A nanobody against a Brevundimonas DUF2604 protein

Our starting design is a 113-residue nanobody that sits across a strand and a helix of its target, a DUF2604 domain-containing protein from Brevundimonas. Every structure and binding outcome here comes from a model, and none has been measured.

Target sequence: MSPQKPDDPSKGPKDKPPNKITITVIYNGAPMPLEVSVNQALQAVLQDALQLFGIGAGPLLFNEAGQELALNQSVKDAGLVEGSRVLLRPRAVAGGVPCG

Starting design: DVQLVESGGGLVQPGGSLRLSCAASESISSYKQVAWYRQGPGEQRELVAVILKGDLDGYADSVKGRFTISRDNAKNMVYLLMSNLRPEDTAVYYCNRPNGKPWGQGTQVTVSS

Predicted starting complex, target first:
């Protein structure tokens, strides 16, 4: 194999940030790492999390502020970055007071 | 033909230790993640620990500090080192790639005095 010349570093600034990040998914208090693509729809992230925890449909994704994350947006659009924490849980069950 | 085969279970006293093994029939260096699960009598299967390709790991709260997941790419093995075992850890333990692969036979761990 001929020596690889240092490739033109002027192409280096075109290197995109890695399109994969690691987020922390928390289910029942258990923080688990999950590798996701920044372009991945949150519905696919949800499926990956359900498969990881071995649980069926029902739970949804919430940010640390407790807001439900819309599943039709990407990881990037949801503002998730390396090390972001998301909660995997059902919507809160109201104790007899419907949300109006 | 990708198969993950669990072994290393057995009968152990409370406070004891065991190391479970997960043997792959192919290289595991490309696996994004491998996880251990367990299913106790009459219980649902639950995630115990996960290890990512970069060796970042995660644990269920019930085992954190007592169990350690690790992998040896050269031997195509994933391990679960269980320490300070409790009766509540009694279960069949499974390893799997959490992306839809079939479950193996599992390995029985019984913690009893």
């Amino acid at each position: 194999m001929s020596p690889q010349k240092p490739d033109d570093p002027s192409k280096g600034p075109k290197d995109k940030p890695p399109n994969k990040i690691t987020i922390t998914v928390i289910y029942n208090g258990a923080p688990m790492p999950l590798e996701v693509s920044v372009n991945q729809a949150l519905q696919a992230v949800l499926q990956d999390a359900l498969q990881l925890f071995g649980i069926g449909a029902g739970p949804l994704l919430f940010n640390e502020a407790g807001q439900e994350l819309a599943l039709n947006q990407s990881v990037k659009d949801a503002g998730l970055v390396e090390g972001s924490r998301v909660l995997l849980r059902p919507r809160a069950v109201a104790g007899g007071v419907p949300c109006g | 033909d990708v198969q993950l085969v669990e072994s290393g279970g057995g009968l152990v006293q409370p406070g004891g230790s065991l190391r479970l093994s997960c043997a792959a029939s192919e290289s595991i260096s490309s696996y994004k993640q491998v996880a251990w699960y367990r299913q106790g009598p009459g219980e649902q299967r639950e995630l115990v620990a996960v290890i990512l390709k970069g060796d970042l790991d995660g644990y269920a709260d019930s085992v954190k500090g007592r169990f350690t997941i690790s992998r040896d790419n050269a031997k195509n093995m994933v391990y679960l080192l269980m320490s300070n075992l409790r009766p509540e850890d009694t279960a069949v333990y499974y390893c799997n790639r959490p992306n839809g692969k079939p479950w193996g036979q599992g390995t029985q761990v019984t913690v009893s005095s």

We number each chain sequentially, without an antibody scheme. From the binder's framework, Leu47 rests against target Met32, Leu52 and Phe53, while Tyr37 leans on target Leu52 and hydrogen-bonds to its backbone. In CDR2, binder Val50 touches target Met32, Pro33 and Leu52, and binder Leu52 and Leu56 both meet target Pro33. In CDR3, binder Pro98 reaches target Leu52, and in CDR1, binder Lys32 lies near the like charge of target Lys20. Notice that each chain has its own Leu52.

Each mutant is made from the best design so far, the incumbent, and compared with it. Its mutations are kept only if it is predicted to bind better.

What is the predicted binding outcome of L56N/N99S/G100N?

Result: An improvement, and this mutant becomes the incumbent. Binder Asn56 lies against target Pro33 as the leucine did. Binder Ser99 only grazes target Gln51, like its predecessor, and Asn100 lacks even the glycine's faint contact there. These contacts neither explain the gain nor single out a mutation.

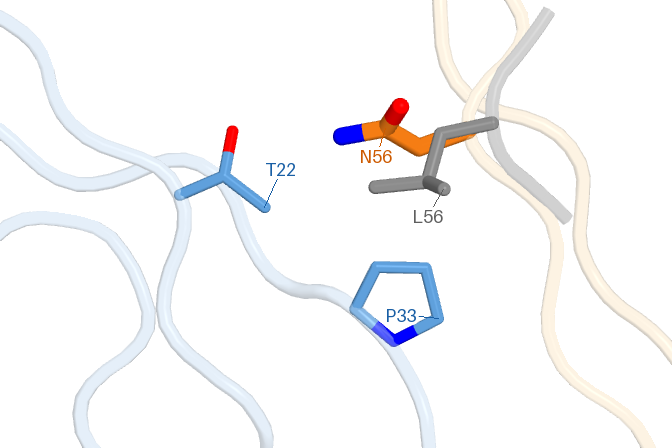
L56N beside target Thr22 and Pro33, with the old side chain gray, the new one orange and target residues blue. Here and below, any dashes link polar atoms that lie close in one sampled model; the description keeps to bonds found in a majority of the models.

Which label fits the prediction for L52R/D57F: beneficial, detrimental or neutral?

Result: Strongly detrimental. Binder Leu52 rests on target Pro33 in the incumbent and Asp57 brushes it, but the mutant cannot be placed reliably. A charged arginine plausibly suits that nonpolar ring poorly, though the phenylalanine may share the blame.

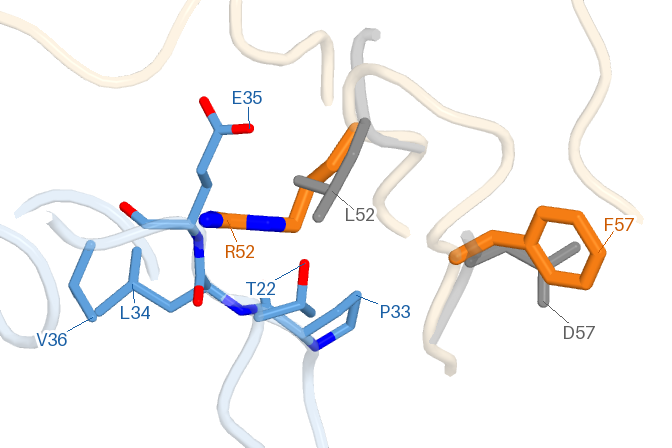
L52R/D57F laid onto the earlier design's pose, near target Pro33, Leu34 and Glu35.

Good or bad for predicted binding: V50I/Y59R?

Result: Very bad. Binder Val50 normally nestles among target Met32, Pro33 and Leu52, with Tyr59 skimming target Ala30 to Met32. The mutant has no trustworthy pose, so crowding by isoleucine's extra carbon and a misplaced arginine charge both remain guesses.

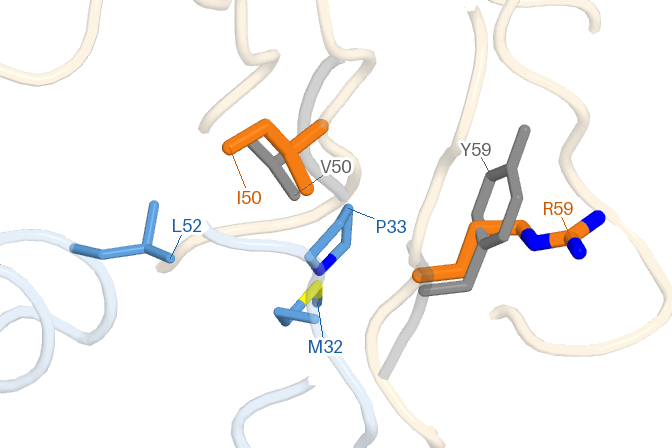
V50I/Y59R with target Met32, Pro33 and Leu52.

What should we expect for binding from L52M/N56Q?

Result: A predicted reduction. The longer binder Met52 extends beyond target Pro33 to Leu34 and Glu35, while binder Gln56 trades target Pro33 for Thr22. Touching more of the target evidently need not mean fitting it better.

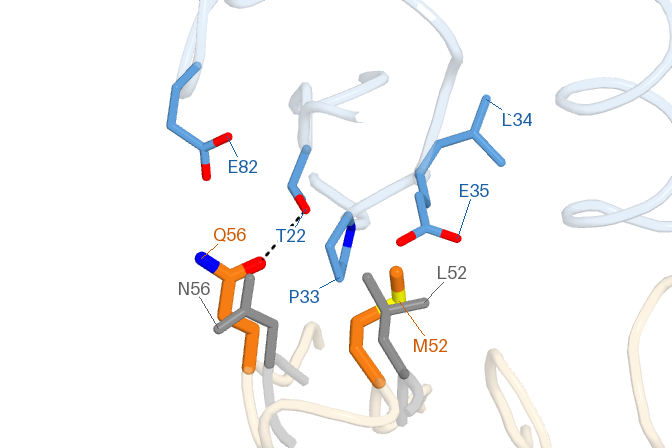
L52M/N56Q with target Thr22, Pro33, Leu34 and Glu35.

Is V50L/L52P computed to be beneficial, detrimental or neutral?

Result: Detrimental, by a wide margin. Binder Leu50 keeps the valine's partners, but Pro52 hardly reaches target Pro33, and binder Asn56 loses it too. Proline is short and restricts the backbone, so it may disturb how CDR2 covers this strand.

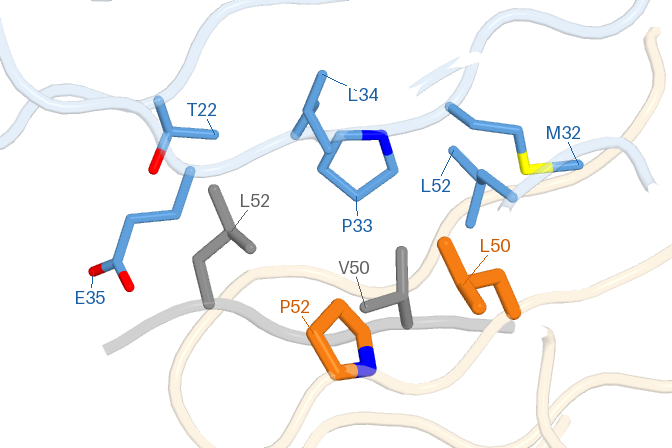
V50L/L52P with target Met32, Pro33 and Leu52.

Is L52V/D57L good or bad for modelled binding?

Result: Bad. Binder Val52 still meets target Pro33, and Leu57 stays as marginal there as the aspartate. The shorter valine may fit less snugly, but the contacts show no clear cause.

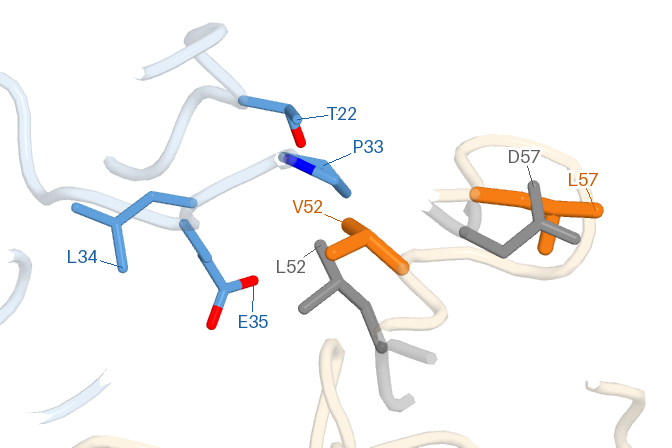
L52V/D57L with target Thr22, Pro33, Leu34 and Glu35.

What is the computed binding outcome of K32R/L52Y?

Result: A large reduction. In the incumbent, binder Lys32 lies against target Glu35, hydrogen-bonds to its backbone and forms a salt bridge with target Asp48. Arginine keeps only the bridge. Binder Tyr52 leaves target Pro33 for Leu34 and Glu35, and the pose shifts. Binder Val50 loses target Met32, Asn56 swaps target Pro33 for a hydrogen bond to Thr22, and Pro98 gains target Gln51. The new contacts apparently cannot replace the old fit.

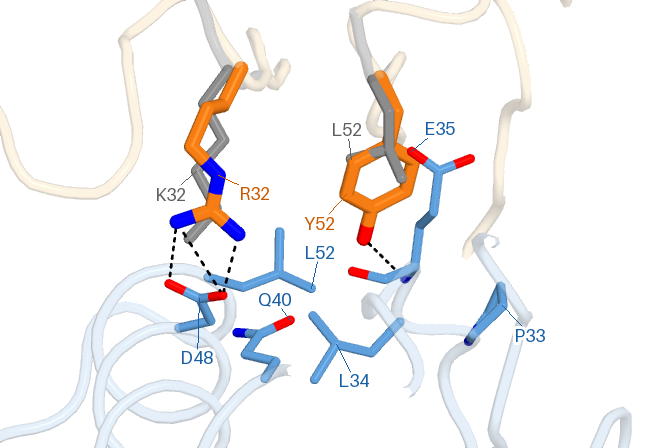
K32R/L52Y, with the old binder laid onto the new pose, near target Pro33, Leu34, Glu35 and Asp48.

Beneficial, detrimental or neutral: what is predicted for G58D/P98V?

Result: Severely detrimental. Binder Gly58 lightly touches target Pro31 to Pro33 beforehand, and Pro98 rests on target Leu52; afterwards no dependable pose emerges. There may be little room for a side chain at 58, although we cannot separate the two mutations.

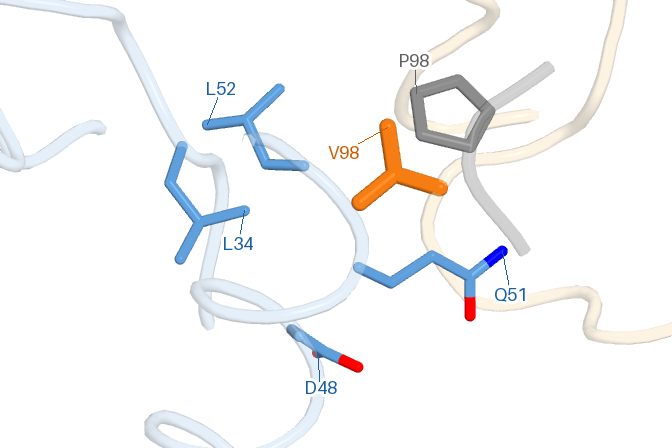
P98V with target Leu34, Asp48, Gln51 and Leu52.

Good or bad for computed binding: Q33Y/K53R?

Result: Good, and both mutations enter the incumbent. Where binder Gln33 only brushes target Leu34 and Leu52, tyrosine presses against that Leu52 and hydrogen-bonds to its backbone. Binder Lys53 has no lasting partner, whereas Arg53 lies along target Glu35 and forms a salt bridge with it, despite nearby target Lys20. Binder Ser99 gains a backbone hydrogen bond to target Gln51, while Pro98 lets go of target Leu52. The ring, the charge pairing or both could supply the gain.

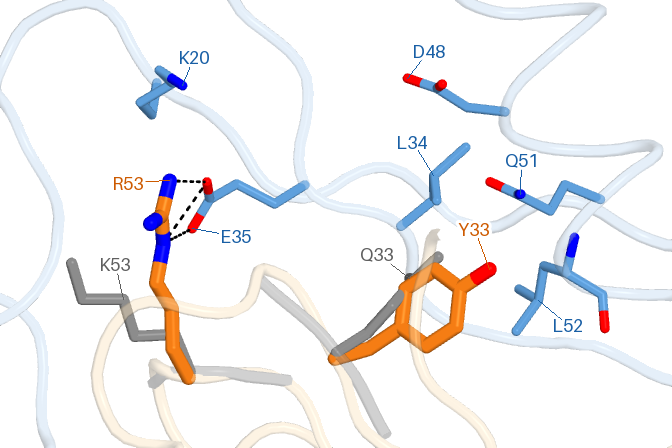
Q33Y/K53R, with the old binder laid onto the new pose, near target Lys20, Leu34, Glu35 and Leu52.

What does Y33V/G54D do to predicted binding?

Result: No meaningful shift, so the incumbent stays. Binder Val33 loses the tyrosine's hydrogen bond and most of its contact with target Leu52. Binder Asp54, replacing an unengaged glycine, makes a salt bridge with target Lys16 and a hydrogen bond to Thr22, though it nears the negative target Glu82. Binder Lys32 replaces Arg53 in packing against target Glu35, Pro98 regains target Leu52, and Ser99 loses its bond. Gains and losses may cancel.

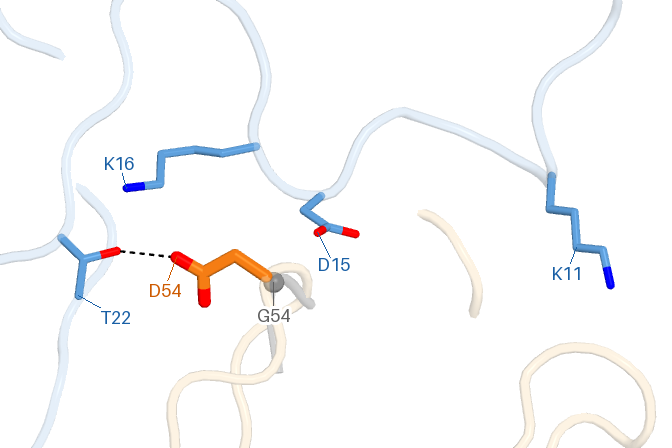
G54D with target Lys11, Asp15, Lys16 and Thr22.

Which predicted label goes with A35V/D57S/S99D: beneficial, detrimental or neutral?

Result: Strongly detrimental. Binder positions 35 and 57 remain in only faint contact, but Asp99 loses the backbone hydrogen bond to target Gln51. Binder Tyr37 stops packing against target Leu52, although Pro98 returns there, and Arg53 draws back from target Lys20 and Glu35. Such scattered changes suggest a disturbed fit, with no single mutation clearly responsible.

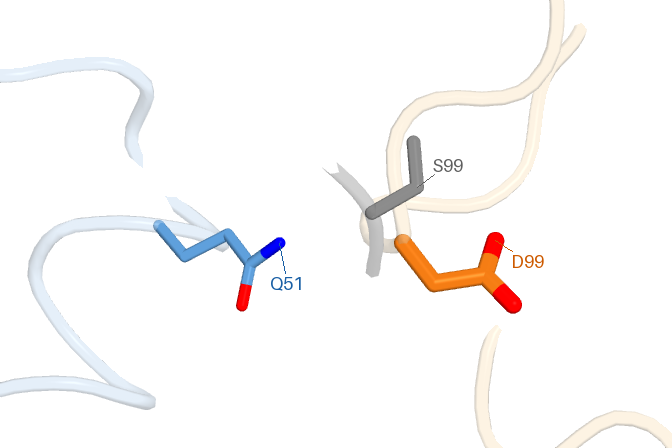
S99D beside target Gln51.

Is N56A/P98S good or bad for predicted binding?

Result: Neither, and it is not kept. Binder Ala56 still meets target Pro33, and Ser98 grazes target Gln51 as the proline does. Neither replaced side chain seems essential in this incumbent.

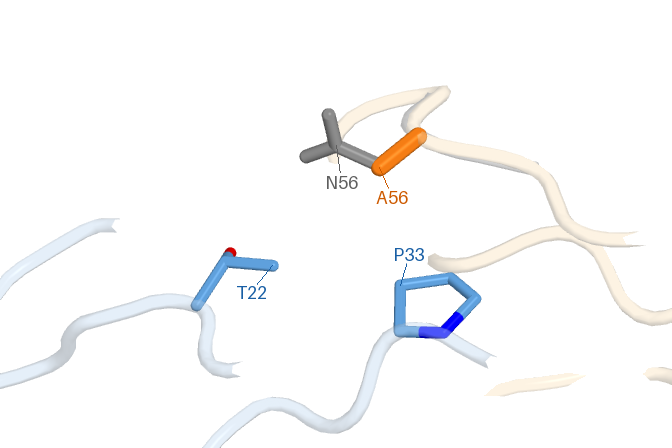
N56A with target Thr22 and Pro33.

What is the modelled binding outcome of L52I/Y59I?

Result: A reduction. Binder Leu52 now covers target Pro33 and Leu34, whereas isoleucine covers Thr22 and Pro33. Binder position 59 stays peripheral, Arg53 loses its packing against target Glu35, and Ser99 loses its bond to target Gln51. Since leucine and isoleucine are isomers, branching may matter here, though Y59I could also contribute.

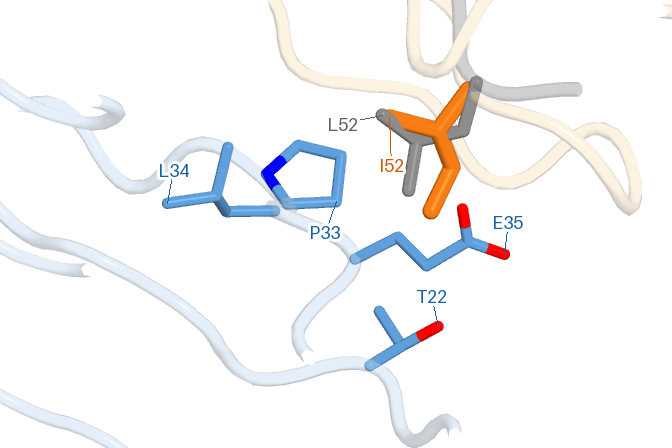
L52I with target Thr22, Pro33, Leu34 and Glu35.

Does G54H/G58R come out beneficial, detrimental or neutral in the prediction?

Result: Heavily detrimental. Binder His54 reaches target Lys16 and Pro17 and hydrogen-bonds to Glu35, while binder Arg58 presses on target Pro33, which the glycine only skims. The pose shifts, bringing binder Asp55 onto target Thr22 and near the like-charged Glu82. Packing is lost between binder Val50 and target Leu52, binder Leu52 and target Leu34, and binder Arg53 and target Glu35. The added bulk may lever CDR2 out of place.

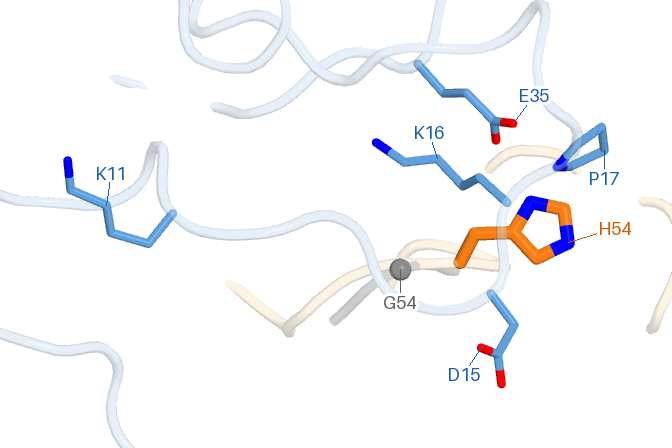
G54H with target Lys16, Pro17 and Glu35.

Good or bad for expected binding: L52F/Y59L?

Result: Very bad. Binder Phe52 keeps target Pro33 and Leu34 and spreads onto Glu35, while binder Arg53 loses both its packing and its salt bridge there. Binder Leu59, like the tyrosine, scarcely touches the target. Perhaps the phenyl ring displaces the arginine.

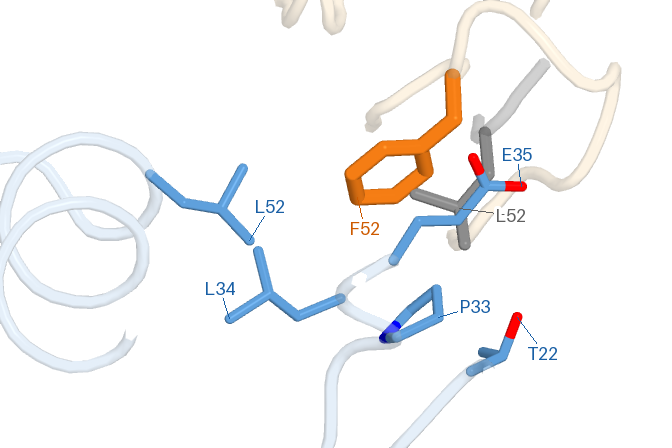
L52F with target Pro33, Leu34 and Glu35.

What binding outcome is predicted for L52E/R53G?

Result: A large reduction. The mutations remove the binder's hydrophobic cover for target Pro33 and Leu34 and its salt bridge to target Glu35, and no reliable pose remains. The new glutamate might also repel Glu35.

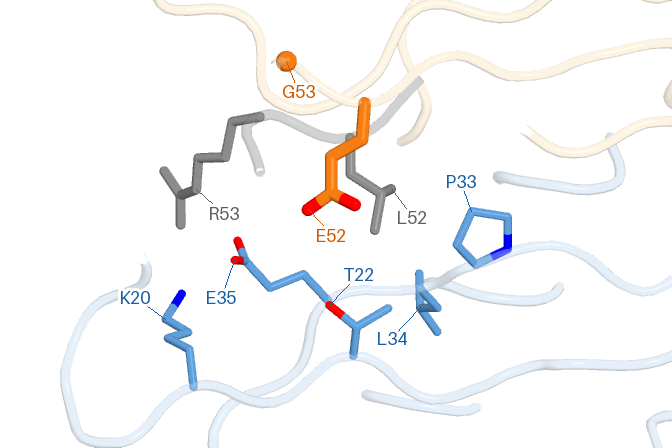
L52E/R53G with target Lys20, Pro33, Leu34 and Glu35.

Beneficial, detrimental or neutral: how is I51V/L52F predicted to fare?

Result: Sharply detrimental. Binder position 51 has no stable target contact before or after. Binder Phe52 again extends onto target Glu35, and Arg53 again loses its packing and salt bridge. The same damage with a different companion mutation points toward the phenylalanine, without strictly isolating it.

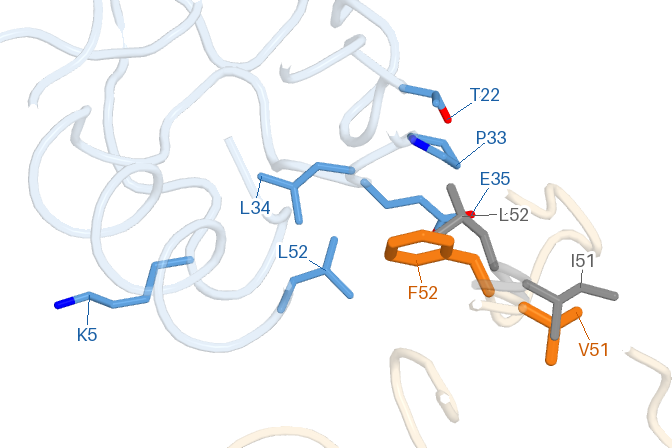
I51V/L52F with target Pro33, Leu34 and Glu35.

Is G54N/D57T good or bad for computed binding?

Result: Good, and this mutant becomes the incumbent. Binder Asn54 hydrogen-bonds to target Thr22, where glycine offers nothing, while Thr57 brushes target Pro33 as the aspartate does. Binder Lys32 now lies against target Glu35 and bonds to its backbone; Arg53 gives up packing there but keeps its salt bridge. The new hydrogen bonds may explain the gain, though removing the charge at 57 could also help.

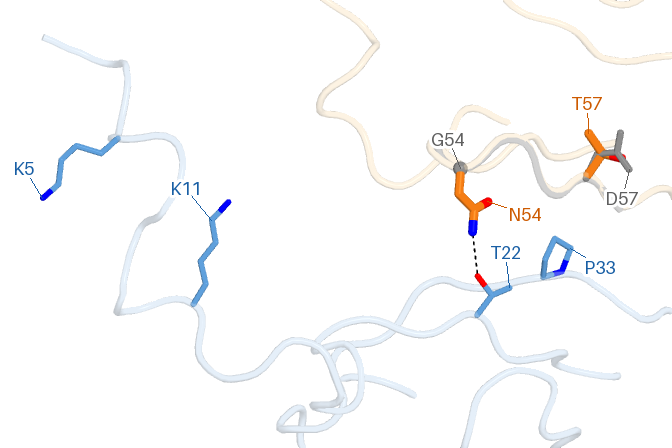
G54N/D57T with target Thr22 and Pro33.

What is the expected binding outcome of S30N/N56A/P98S?

Result: No meaningful shift, so the incumbent stays. Binder position 30 remains unengaged, Ala56 keeps the contact with target Pro33, and Ser98 gives up only a glancing touch on target Gln51. Binder positions 56 and 98 again look tolerant of small residues.

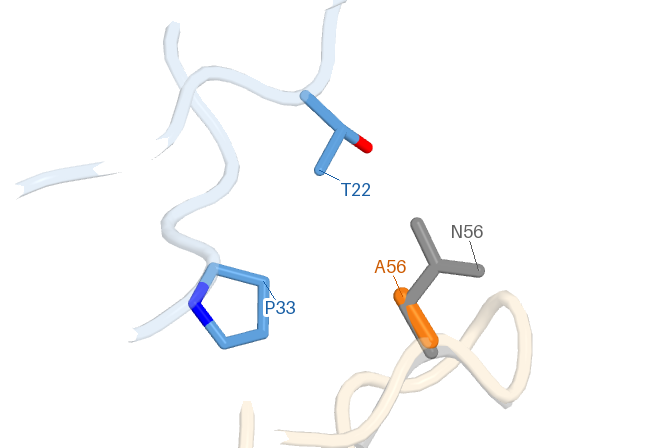
N56A beside target Thr22 and Pro33.

The best design overall carries Q33Y/K53R/G54N/L56N/D57T/N99S/G100N. It is predicted to bind far better than the start, and its interface is modelled with confidence.

Final design: DVQLVESGGGLVQPGGSLRLSCAASESISSYKYVAWYRQGPGEQRELVAVILRNDNTGYADSVKGRFTISRDNAKNMVYLLMSNLRPEDTAVYYCNRPSNKPWGQGTQVTVSS

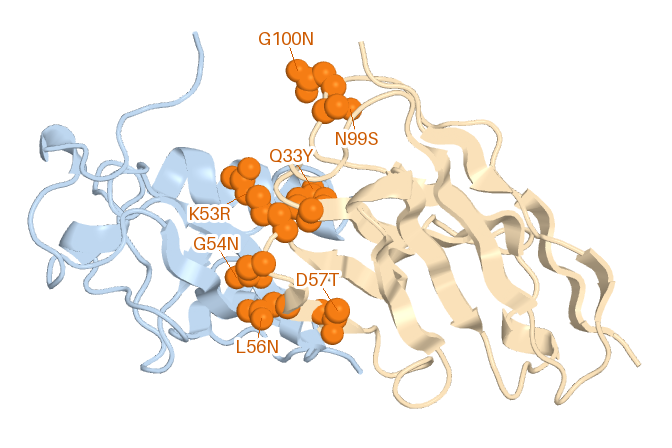
The whole final complex, with the target pale blue, the binder pale orange and side chains that differ from the start as orange spheres.

So what does this target want? The predictions favor close hydrophobic cover over target Met32, Pro33, Leu34, Leu52 and Phe53. The binder supplies it with aromatic Tyr33 and Tyr37, the latter also bonding to the backbone of target Leu52, and aliphatic Leu47, Val50 and Leu52. Binder Tyr37 and Leu47 are never varied, so their case rests on contacts alone. Leucine looks best at binder 52: every mutant replacing it fares worse, although each carries another mutation too.

Around that patch, the predictions favor polar partners. Positive binder Lys32 and Arg53 pair with target Asp48 and Glu35 respectively, a small hydrogen-bonding Asn54 meets target Thr22, and Ser99 makes a backbone hydrogen bond with target Gln51. Binder positions 56 and 98 leave some freedom.

The predictions disfavor mutants that put an aromatic ring, a charge or proline at binder 52. With less certainty about which mutation is responsible, they also warn against enlarging binder Val50, giving Gly58 a charged side chain, replacing Tyr59 or placing aspartate at 99. Extra contacts appear to be worth little when they cost the central packing or the salt bridge to target Glu35.